Reading a nanobody interface on a Pandoraea cupin

The surface this nanobody covers on its target, a cupin from Pandoraea, is a stretch of strands bordered by loops and a short helix. It mixes hydrophobic side chains with both acidic and basic ones. The structures and binding effects described here may be plausible, but all are computed predictions, not measurements.

Target sequence: MTASSTPSLITFAPAQAGEAIFDHPAEARRVSGNPQRVTRPFYTDALGEFDCGEWTCEPGAWCIAFGPHRQEYFSIIEGRIRISDLEGNASEFGPGDACVIPAGFEGVFEVVEPVRKHFVMFERKAT

Starting nanobody: QVQLVESGGGLVQAGGSLRLSCAASGRTSSPYRMGWFRQAPGKEREFVAAIRRIGGSTYYADSVKGRFTISRDNAKNTVYLQMNSLKPEDTAVYYCAAVGFHDSVFSEDDVSYWGQGTQVTVSS

Co-folded model of the target and the binder:
């Protein structure tokens, strides 16, 4: 039998996760609390434009500002979040809900209940 | 919690080169996004270049593209900025910056940790 030259699937099994990354919102962005965020990366493409994995976060809130080349899809596995725009319009997301944060979005990301999400971050490399 | 130490600044004539280094240390792995900002006298601090830990993707301000190269040595947890074809307009204090995984590298408001800064002076 010859080995296939095509890439294998990358599942979100715990054994396939990359090393956990711990951080907090930057002080200038914080709205409430100083929540610890944990990223478990599962896949990053060769150009570094497509990242996906699992993310958890403690309750807290911070401002987000996506540039013109950055977009994120996520789905909530556990917990609850609220995202509001600069005009104060807010949406809540709980288990089974999904969302796209489009390029150029600015607002507040709030973790209402300790959250776990699966995410895909796409950031086109500028030319 | 994370400390950033720059080195390599100095005085150089226009057209010359300098290489800046930034070593990150702390109790946890350094943030996956690191880069450089600079502040000229009387001006606001501006983005210069950034690099990801994984994949090594690089980003540059338009004013430095083609002249500056950012690189990273993950084993040493160190980021480098090679500055070639330096101009008097490049004179500034250069700051190493560390940014969280999901945060933007283009806004100083997203920077979690700053270095102390290193002076680069380009004479005509």
């Amino acid at each position: 039998m010859t080995a296939s030259s095509t890439p294998s699937l990358i599942t979100f099994a715990p054994a396939q996760a990359g090393e956990a990354i711990f951080d907090h919102p930057a002080e200038a962005r914080r709205v409430s609390g100083n929540p610890q965020r944990v990223t478990r990366p599962f896949y990053t493409d060769a150009l570094g434009e497509f990242d996906c994995g699992e993310w958890t976060c403690e309750p807290g809130a911070w401002c987000i500002a996506f540039g013109p080349h950055r977009q994120e899809y996520f789905s909530i596995i556990e917990g609850r979040i609220r995202i509001s725009d600069l005009e104060g319009n807010a949406s809540e997301f709980g288990p089974g809900d999904a969302c796209v944060i489009p390029a150029g979005f600015e607002g507040v990301f709030e973790v209402v209940e300790p959250v776990r999400k699966h995410f895909v971050m796409f950031e086109r490399k500028a030319t | 919690q994370v400390q950033l130490v720059e080195s390599g600044g100095g005085l150089v004539q226009a057209g010359g080169s300098l290489r800046l280094s930034c070593a990150a240390s702390g109790r946890t792995s350094s943030p996956y996004r690191m880069g450089w900002f600079r502040q000229a006298p009387g001006k606001e601090r501006e983005f210069v270049a950034a690099i990801r830990r994984i994949g090594g993707s690089t980003y540059y301000a338009d004013s430095v593209k083609g002249r500056f190269t950012i690189s990273r040595d993950n084993a040493k947890n160190t980021v480098y900025l090679q500055m070639n074809s330096l101009k008097p307009e490049d004179t500034a204090v250069y700051y190493c910056a560390a940014v969280g995984f999901h945060d933007s590298v283009f806004s100083e408001d997203d920077v979690s940790y700053w270095g102390q800064g290193t002076q680069v002076t380009v004479s005509s």

Residues are numbered sequentially along each chain, not by an antibody scheme. Every substitution is in the nanobody, and each mutant is made from and compared with the current lead, initially the starting design.

1. What do R52K and D109K do together? In CDR2, Arg52 hydrogen-bonds to the backbone of target Gly48 and forms salt bridges with target Asp51 and Glu123. In CDR3, Asp109 rests on target Ala28. Result: The modelled interface is essentially unchanged, and the lead stays. Lys52 reproduces arginine's contacts, probably because it keeps the charge and much of the reach, while Lys109 only grazes the target.

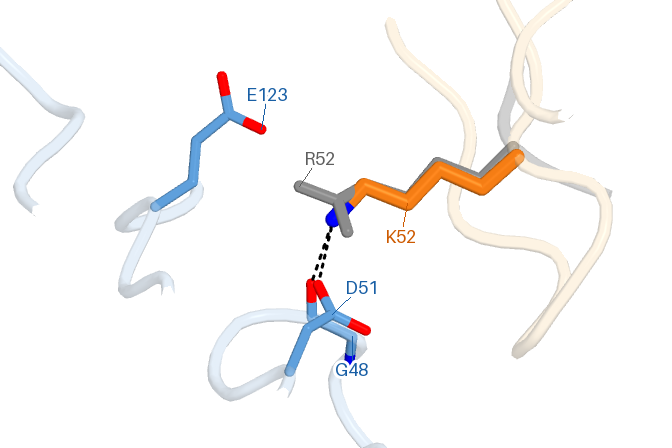
R52K beside target Gly48, Asp51 and Glu123, with the old side chain gray, the new one orange and target residues blue. These views use one predicted model apiece and draw its polar contacts as dashes; the text goes by what most predictions agree on, which may be fewer bonds.

2. How does S107Q fare? Ser107 in CDR3 just brushes Arg29 on the target's helix. Result: The modelled interface holds level, so the substitution is not kept. Gln107 hydrogen-bonds to target Arg29 and the backbone of Ala65, and binder Tyr59 settles on target Lys125. Exposed hydrogen bonds may add little because they replace bonds to water.

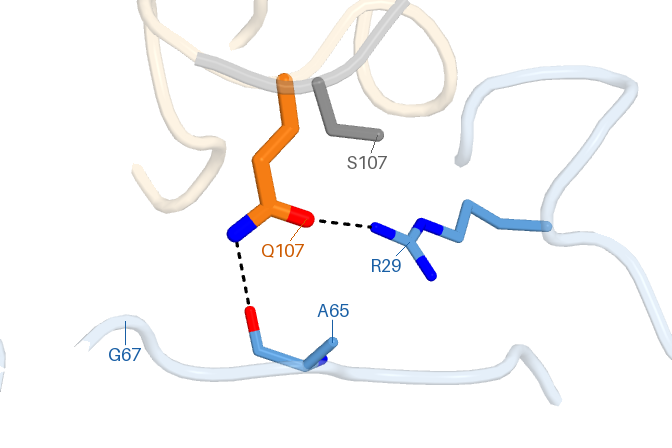
S107Q with target Arg29, Ala65 and Gly67.

3. What follows from S57I? Ser57 in CDR2 hydrogen-bonds to the backbone of Leu47 in a target loop. Result: The modelled interface improves, and this mutant becomes the current lead. Ile57 packs against target Gly48, whose lack of a side chain plausibly leaves room for a branched hydrophobic group. Binder Thr58 and Tyr59 engage target Lys125, and binder Phe106 meets target Glu123. Binder Arg33 loses its salt bridge to Glu123 but also escapes the like charge of target Arg70.

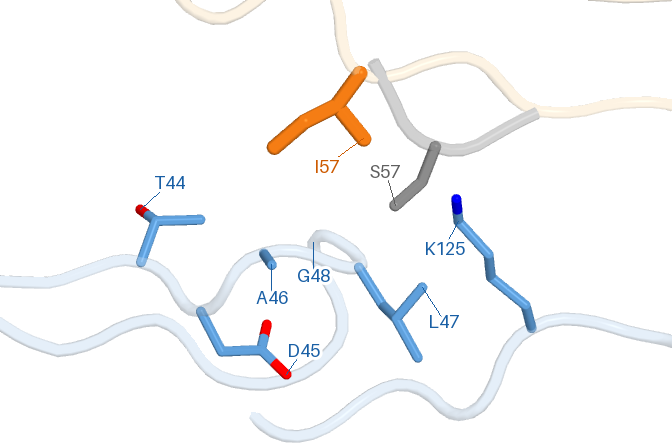
S57I with target residues Thr44 to Gly48 and Lys125.

4. What is the effect of D110K? Asp110 in CDR3 forms a salt bridge with target Arg29. Result: The modelled interface deteriorates sharply, and the mutant is dropped. No reliable binding pose emerges. Reversing the charge presumably turns attraction to Arg29 into repulsion.

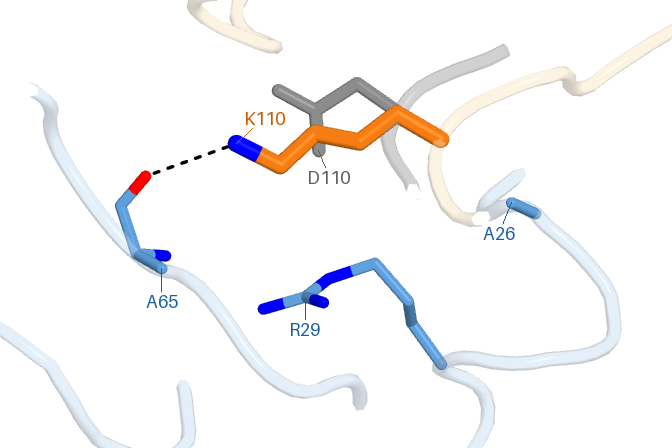
D110K with target Ala26, Arg29 and Ala65.

5. How do T58Q, F101S and S104R combine? The backbone of Thr58 hydrogen-bonds to target Lys125, and Ser104 to target Glu123. Phe101 in CDR3 lies on target Ile21, Thr39, Asp51 and Phe119, with a backbone bond to Asp23. Result: A large deterioration of the modelled interface rules this mutant out. It cannot be placed with confidence. Losing a well-packed aromatic ring is a plausible cause, but the three effects cannot be separated.

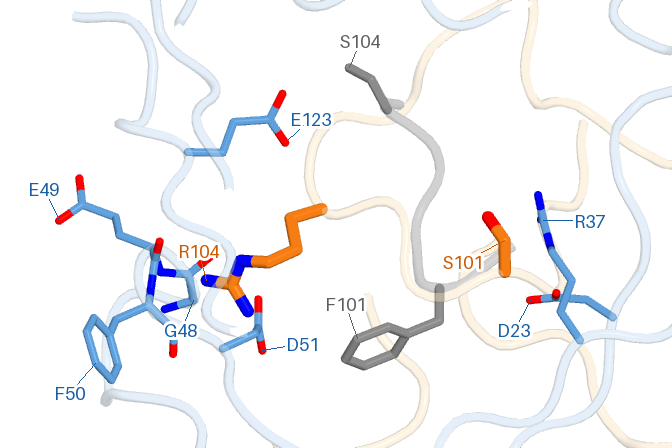
S104R and F101S laid onto the current lead's pose, with target residues including Asp23, Arg37, Asp51 and Glu123.

6. What does R53G change? Arg53 in CDR2 lightly touches target Glu19, Ala20 and Ile21. Result: The modelled interface deteriorates, so arginine stays. Gly53 makes no lasting contact, although binder Arg33 regains its salt bridge with target Glu123. The contacts explain little here; glycine may loosen the loop.

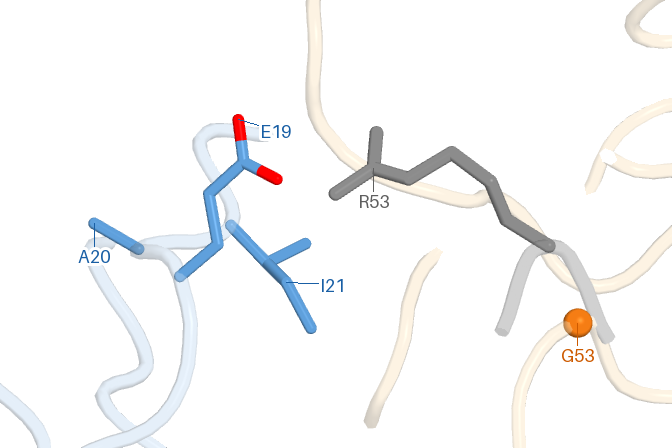
R53G with target Glu19, Ala20 and Ile21.

7. What happens with S107D? In the current lead, Ser107 hydrogen-bonds to target Arg29. Result: There is no appreciable change in the modelled interface, and the lead stands. Asp107 forms a salt bridge with Arg29, but the charges may gain little from pairing when binder Asp110 already serves that arginine.

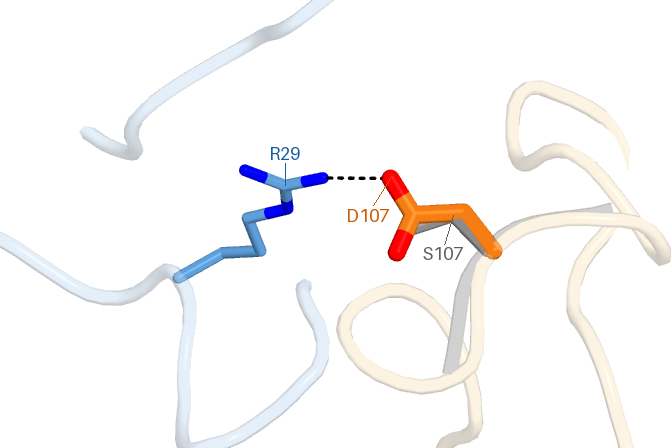
S107D with target Arg29.

8. Where do G100R and S104R take the design? Gly100 in CDR3 skims target Asp23, and Ser104 hydrogen-bonds to target Glu123. Result: The modelled interface deteriorates severely, with no dependable pose, and neither substitution is kept. Long cations may crowd this part of the loop or be repelled by target Arg70. Both mutants carrying S104R lose their pose, which makes it a suspect, though it is never tested alone.

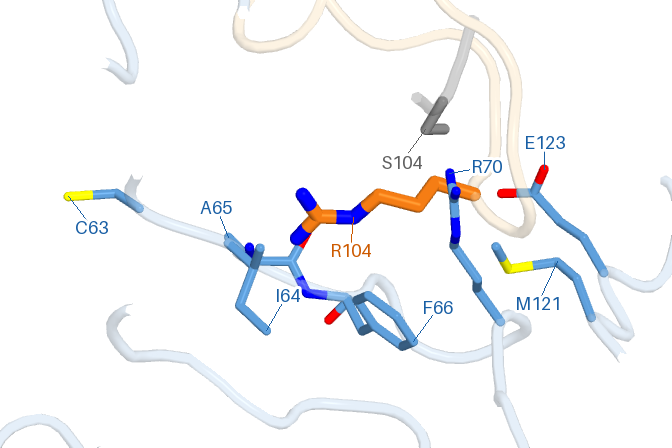
S104R laid onto the current lead's pose, with target residues including Arg70, Met121 and Glu123.

9. What comes of Y32L with S107L? Tyr32 in CDR1 packs against target Ile21, and Ser107 hydrogen-bonds to target Arg29. Result: The pair is set aside because the modelled interface deteriorates. Leu32 still meets Ile21, but Leu107 only grazes target Arg29 and Ala65, and binder Arg52 loses its bond to target Gly48. Either the missing ring or the missing polar group could be responsible.

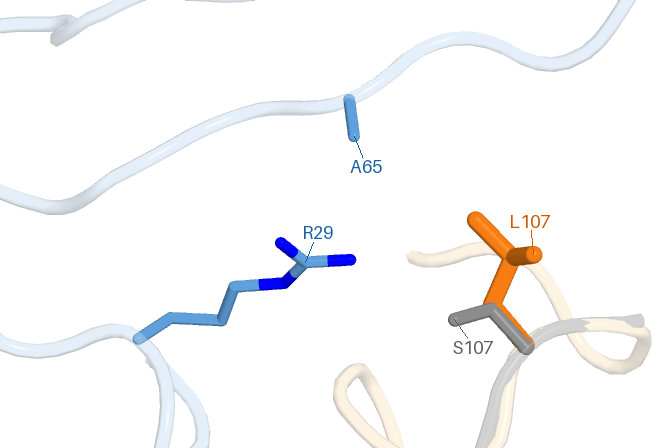
S107L with target Arg29 and Ala65.

10. How does the design respond to R52Y, F106W and D109N? Arg52 bonds to target Gly48 and Asp51, Phe106 packs on target Glu123, and Asp109 brushes target Ala26, Ala28 and Arg29. Result: The modelled interface deteriorates greatly, leaving the lead in place. Tyr52 hydrogen-bonds to target Lys125 instead, while binder Thr58 loses its bond there. Trp106 and Asn109 make only glancing contact. The lost salt bridge to Asp51, which lysine preserves in mutant 1, is a likely contributor.

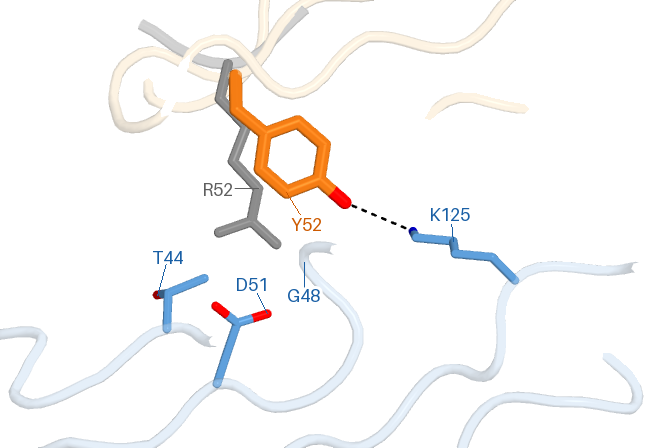
R52Y with target Thr44, Gly48, Asp51 and Lys125.

11. What do F101Y and D109L bring about? Phe101 covers target Ile21, Thr39, Asp51 and Phe119, while Asp109 sits loosely by the target's helix. Result: The modelled interface improves, and both substitutions enter the current lead. Tyr101 keeps most of the ring's packing and the backbone bond to target Asp23, trading Asp51 for Met121. Leu109 packs on target Arg29, probably using the nonpolar stem of its side chain, although binder Phe106 eases off target Glu123. This mutant alone cannot apportion the credit.

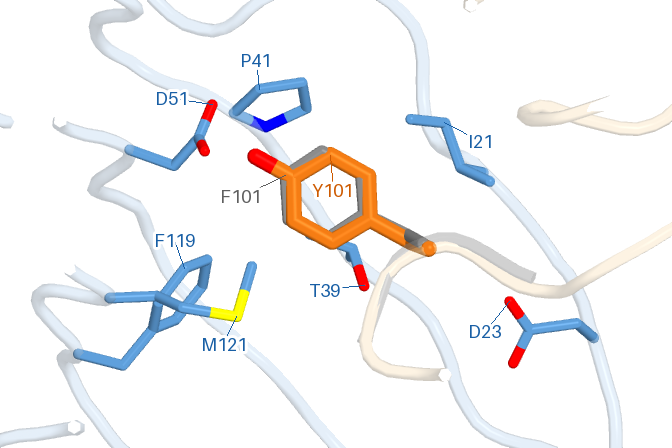
F101Y with target Ile21, Asp23, Thr39, Pro41, Asp51, Phe119 and Met121.

12. How does D110W turn out? Asp110 still pairs with target Arg29. Result: The modelled interface deteriorates heavily, and aspartate is retained. Trp110 packs on target Arg29 and Ile64, and new contacts appear elsewhere, but binder Leu109 leaves Arg29 and binder Thr58 loses its bond to target Lys125. Taken with D110K, this suggests that the position needs a compact negative side chain.

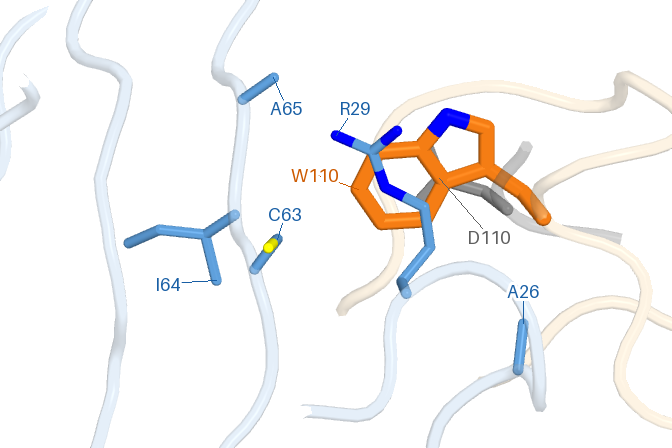
D110W with target Ala26, Arg29, Cys63, Ile64 and Ala65.

13. What is the joint effect of Y101F, H102G and S107D? Tyr101 covers target Ile21, Thr39, Phe119 and Met121. His102 in CDR3 packs on target Trp55, Phe119 and Met121, with a backbone bond to Arg70, and Ser107 grazes target Arg29. Result: Overall the modelled interface deteriorates, and the lead is unchanged. Phe101 trades target Met121 for Asp51, Gly102 keeps only the backbone bond, and Asp107 pairs with Arg29. Despite added contacts elsewhere, removing both the hydroxyl and the neighbouring ring may leave the strands poorly covered.

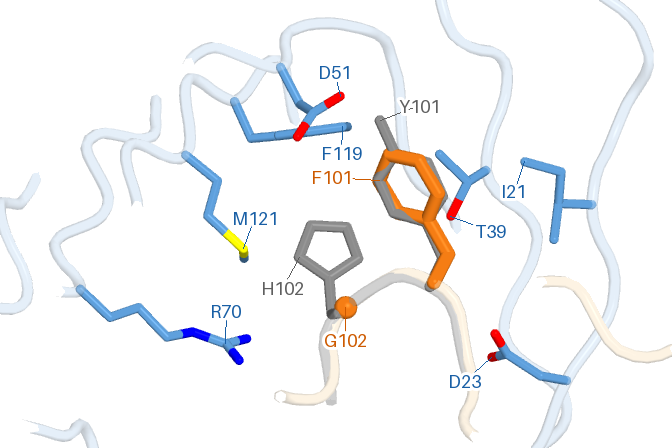
Y101F and H102G with target residues including Ile21, Asp51, Arg70, Phe119 and Met121.

14. What does S107G do? Ser107 has only a slight contact with target Arg29. Result: The modelled interface deteriorates, so serine remains. Gly107 has no stable contact, and binder Leu109 no longer packs on Arg29. A more flexible backbone here may hold that neighbour less firmly in place.

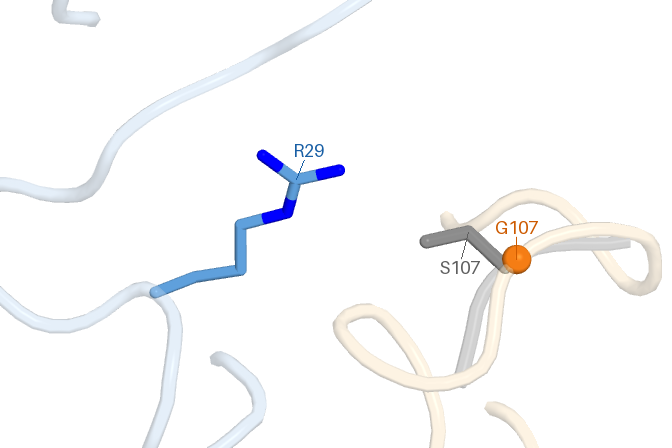
S107G with target Arg29.

15. What happens on making L109D? Leu109 lies against target Arg29. Result: Leucine stays, as the modelled interface deteriorates. Asp109 merely skims target Ala26, Ala28 and Arg29 and forms no salt bridge. This single reversal shows that leucine contributes in the current lead, probably through nonpolar packing.

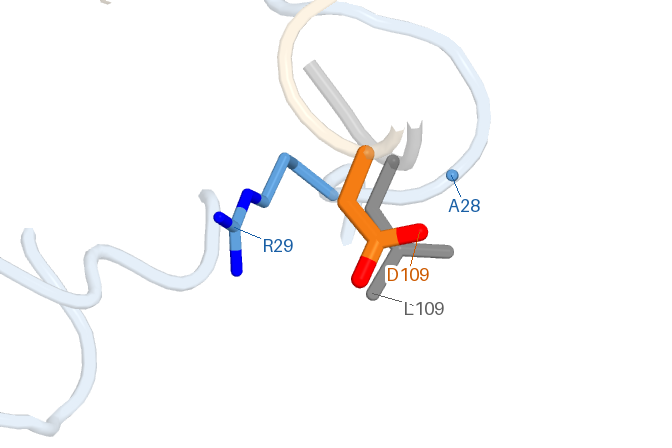
L109D with target Ala28 and Arg29.

16. How do R53Q, I57V and T58E fare in CDR2? Arg53 brushes target Ile21, Ile57 packs on target Leu47 and Gly48, and the backbone of Thr58 bonds to target Lys125. Result: The modelled interface deteriorates, and none is carried forward. Gln53 loses contact, Val57 keeps only Leu47, and Glu58 hardly reaches Lys125 despite its opposite charge. Binder Tyr101 gains contacts with target Pro41 and Asp51, apparently too little to offset a looser CDR2.

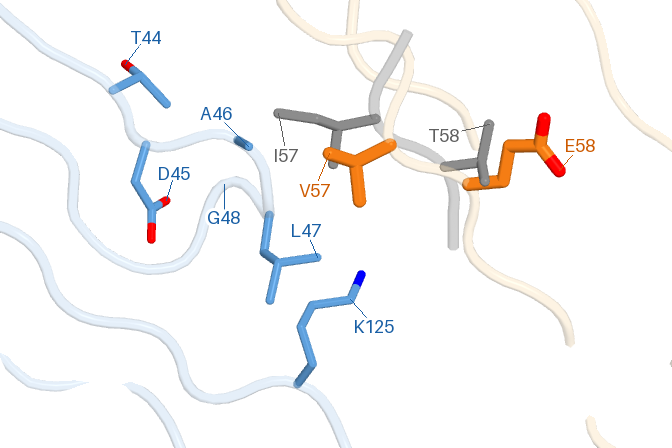
I57V and T58E with target residues Thr44 to Gly48 and Lys125.

17. What follows from R52Q, D103Y and F106L? Arg52 holds target Gly48 and Asp51. Asp103 in CDR3 forms a salt bridge with target Arg37 and a backbone bond to Arg70, and Phe106 grazes target Glu123. Result: The mutant is discarded after the modelled interface deteriorates steeply. Gln52 and Leu106 make no steady contact, while Tyr103 packs on and hydrogen-bonds to Arg37 and keeps the backbone bond. Binder Ile57, Thr58 and Leu109 also lose contacts. Removing two salt bridges at once is a likely reason.

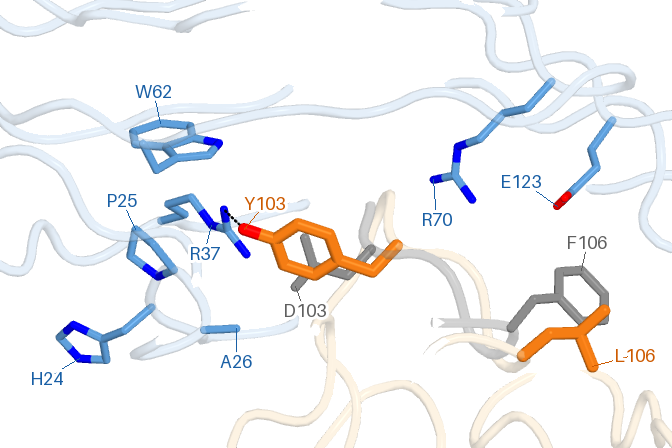
D103Y and F106L with target residues including Arg37, Trp62, Arg70 and Glu123.

18. What do R33K, H102G and S107D do together? Arg33 in CDR1 grazes target Met121, His102 packs on target Trp55, Phe119 and Met121, and Ser107 brushes target Arg29. Result: The modelled interface improves, making this the current lead. Lys33 has no steady contact, Gly102 keeps the backbone bond to target Arg70, and Asp107 pairs with Arg29. Binder Ile57 slips off target Leu47, but Tyr101 now packs on target Pro41 and Asp51 and hydrogen-bonds to Asp51. Mutant 13 shares H102G and S107D yet has Phe101 and Arg33, so the tyrosine hydroxyl, Lys33 or both probably make the difference.

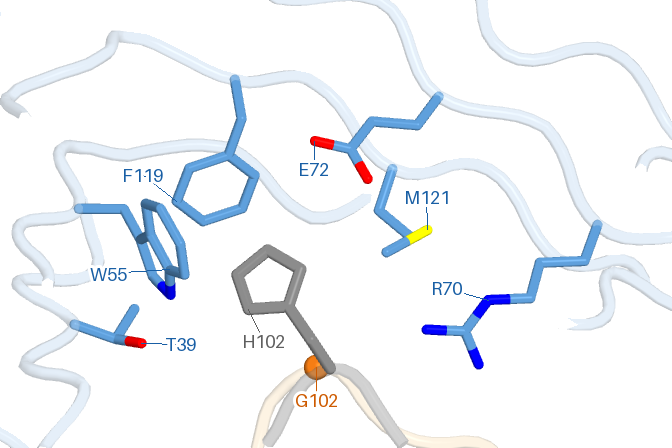
H102G with target Thr39, Trp55, Arg70, Glu72, Phe119 and Met121.

Mutant 18 is the best design overall, carrying R33K, S57I, F101Y, H102G, S107D and D109L. Its interface is confidently modelled and is predicted to be far better than the starting one.

Final nanobody: QVQLVESGGGLVQAGGSLRLSCAASGRTSSPYKMGWFRQAPGKEREFVAAIRRIGGITYYADSVKGRFTISRDNAKNTVYLQMNSLKPEDTAVYYCAAVGYGDSVFDELDVSYWGQGTQVTVSS

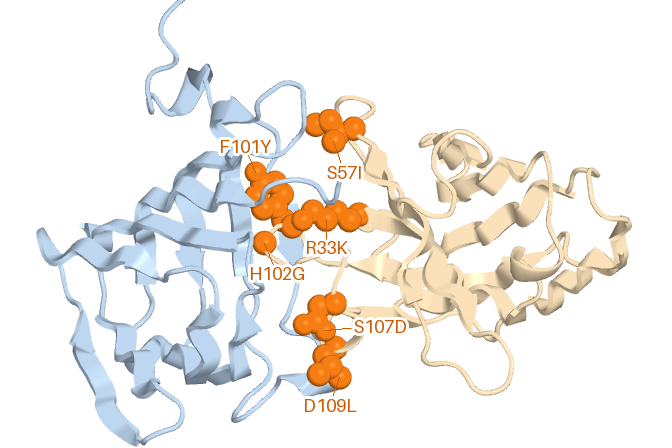
The whole final complex, with the target pale blue, the nanobody pale orange and side chains that differ from the start as orange spheres.

The predictions favor an aromatic residue at binder position 101, spread over target Ile21, Thr39, Pro41 and Phe119, with tyrosine also able to hydrogen-bond to Asp51. Beside it, position 102 bonds to target Arg70 through its backbone and can be glycine in the right company. Binder position 52 suits a long cation facing target Asp51, and 103 an acid facing target Arg37, though both inferences rest on combined substitutions.

Around target Arg29, the predictions favor aspartate at binder position 110, leucine at 109 and a polar or acidic side chain at 107. In CDR2 they favor isoleucine at 57 against target Gly48, with Thr58 and Tyr59 engaging target Lys125. They argue against lysine or tryptophan at 110 and glycine at 53 or 107 and, less certainly, against arginine at 100 or 104, serine at 101 or an uncharged residue at 52.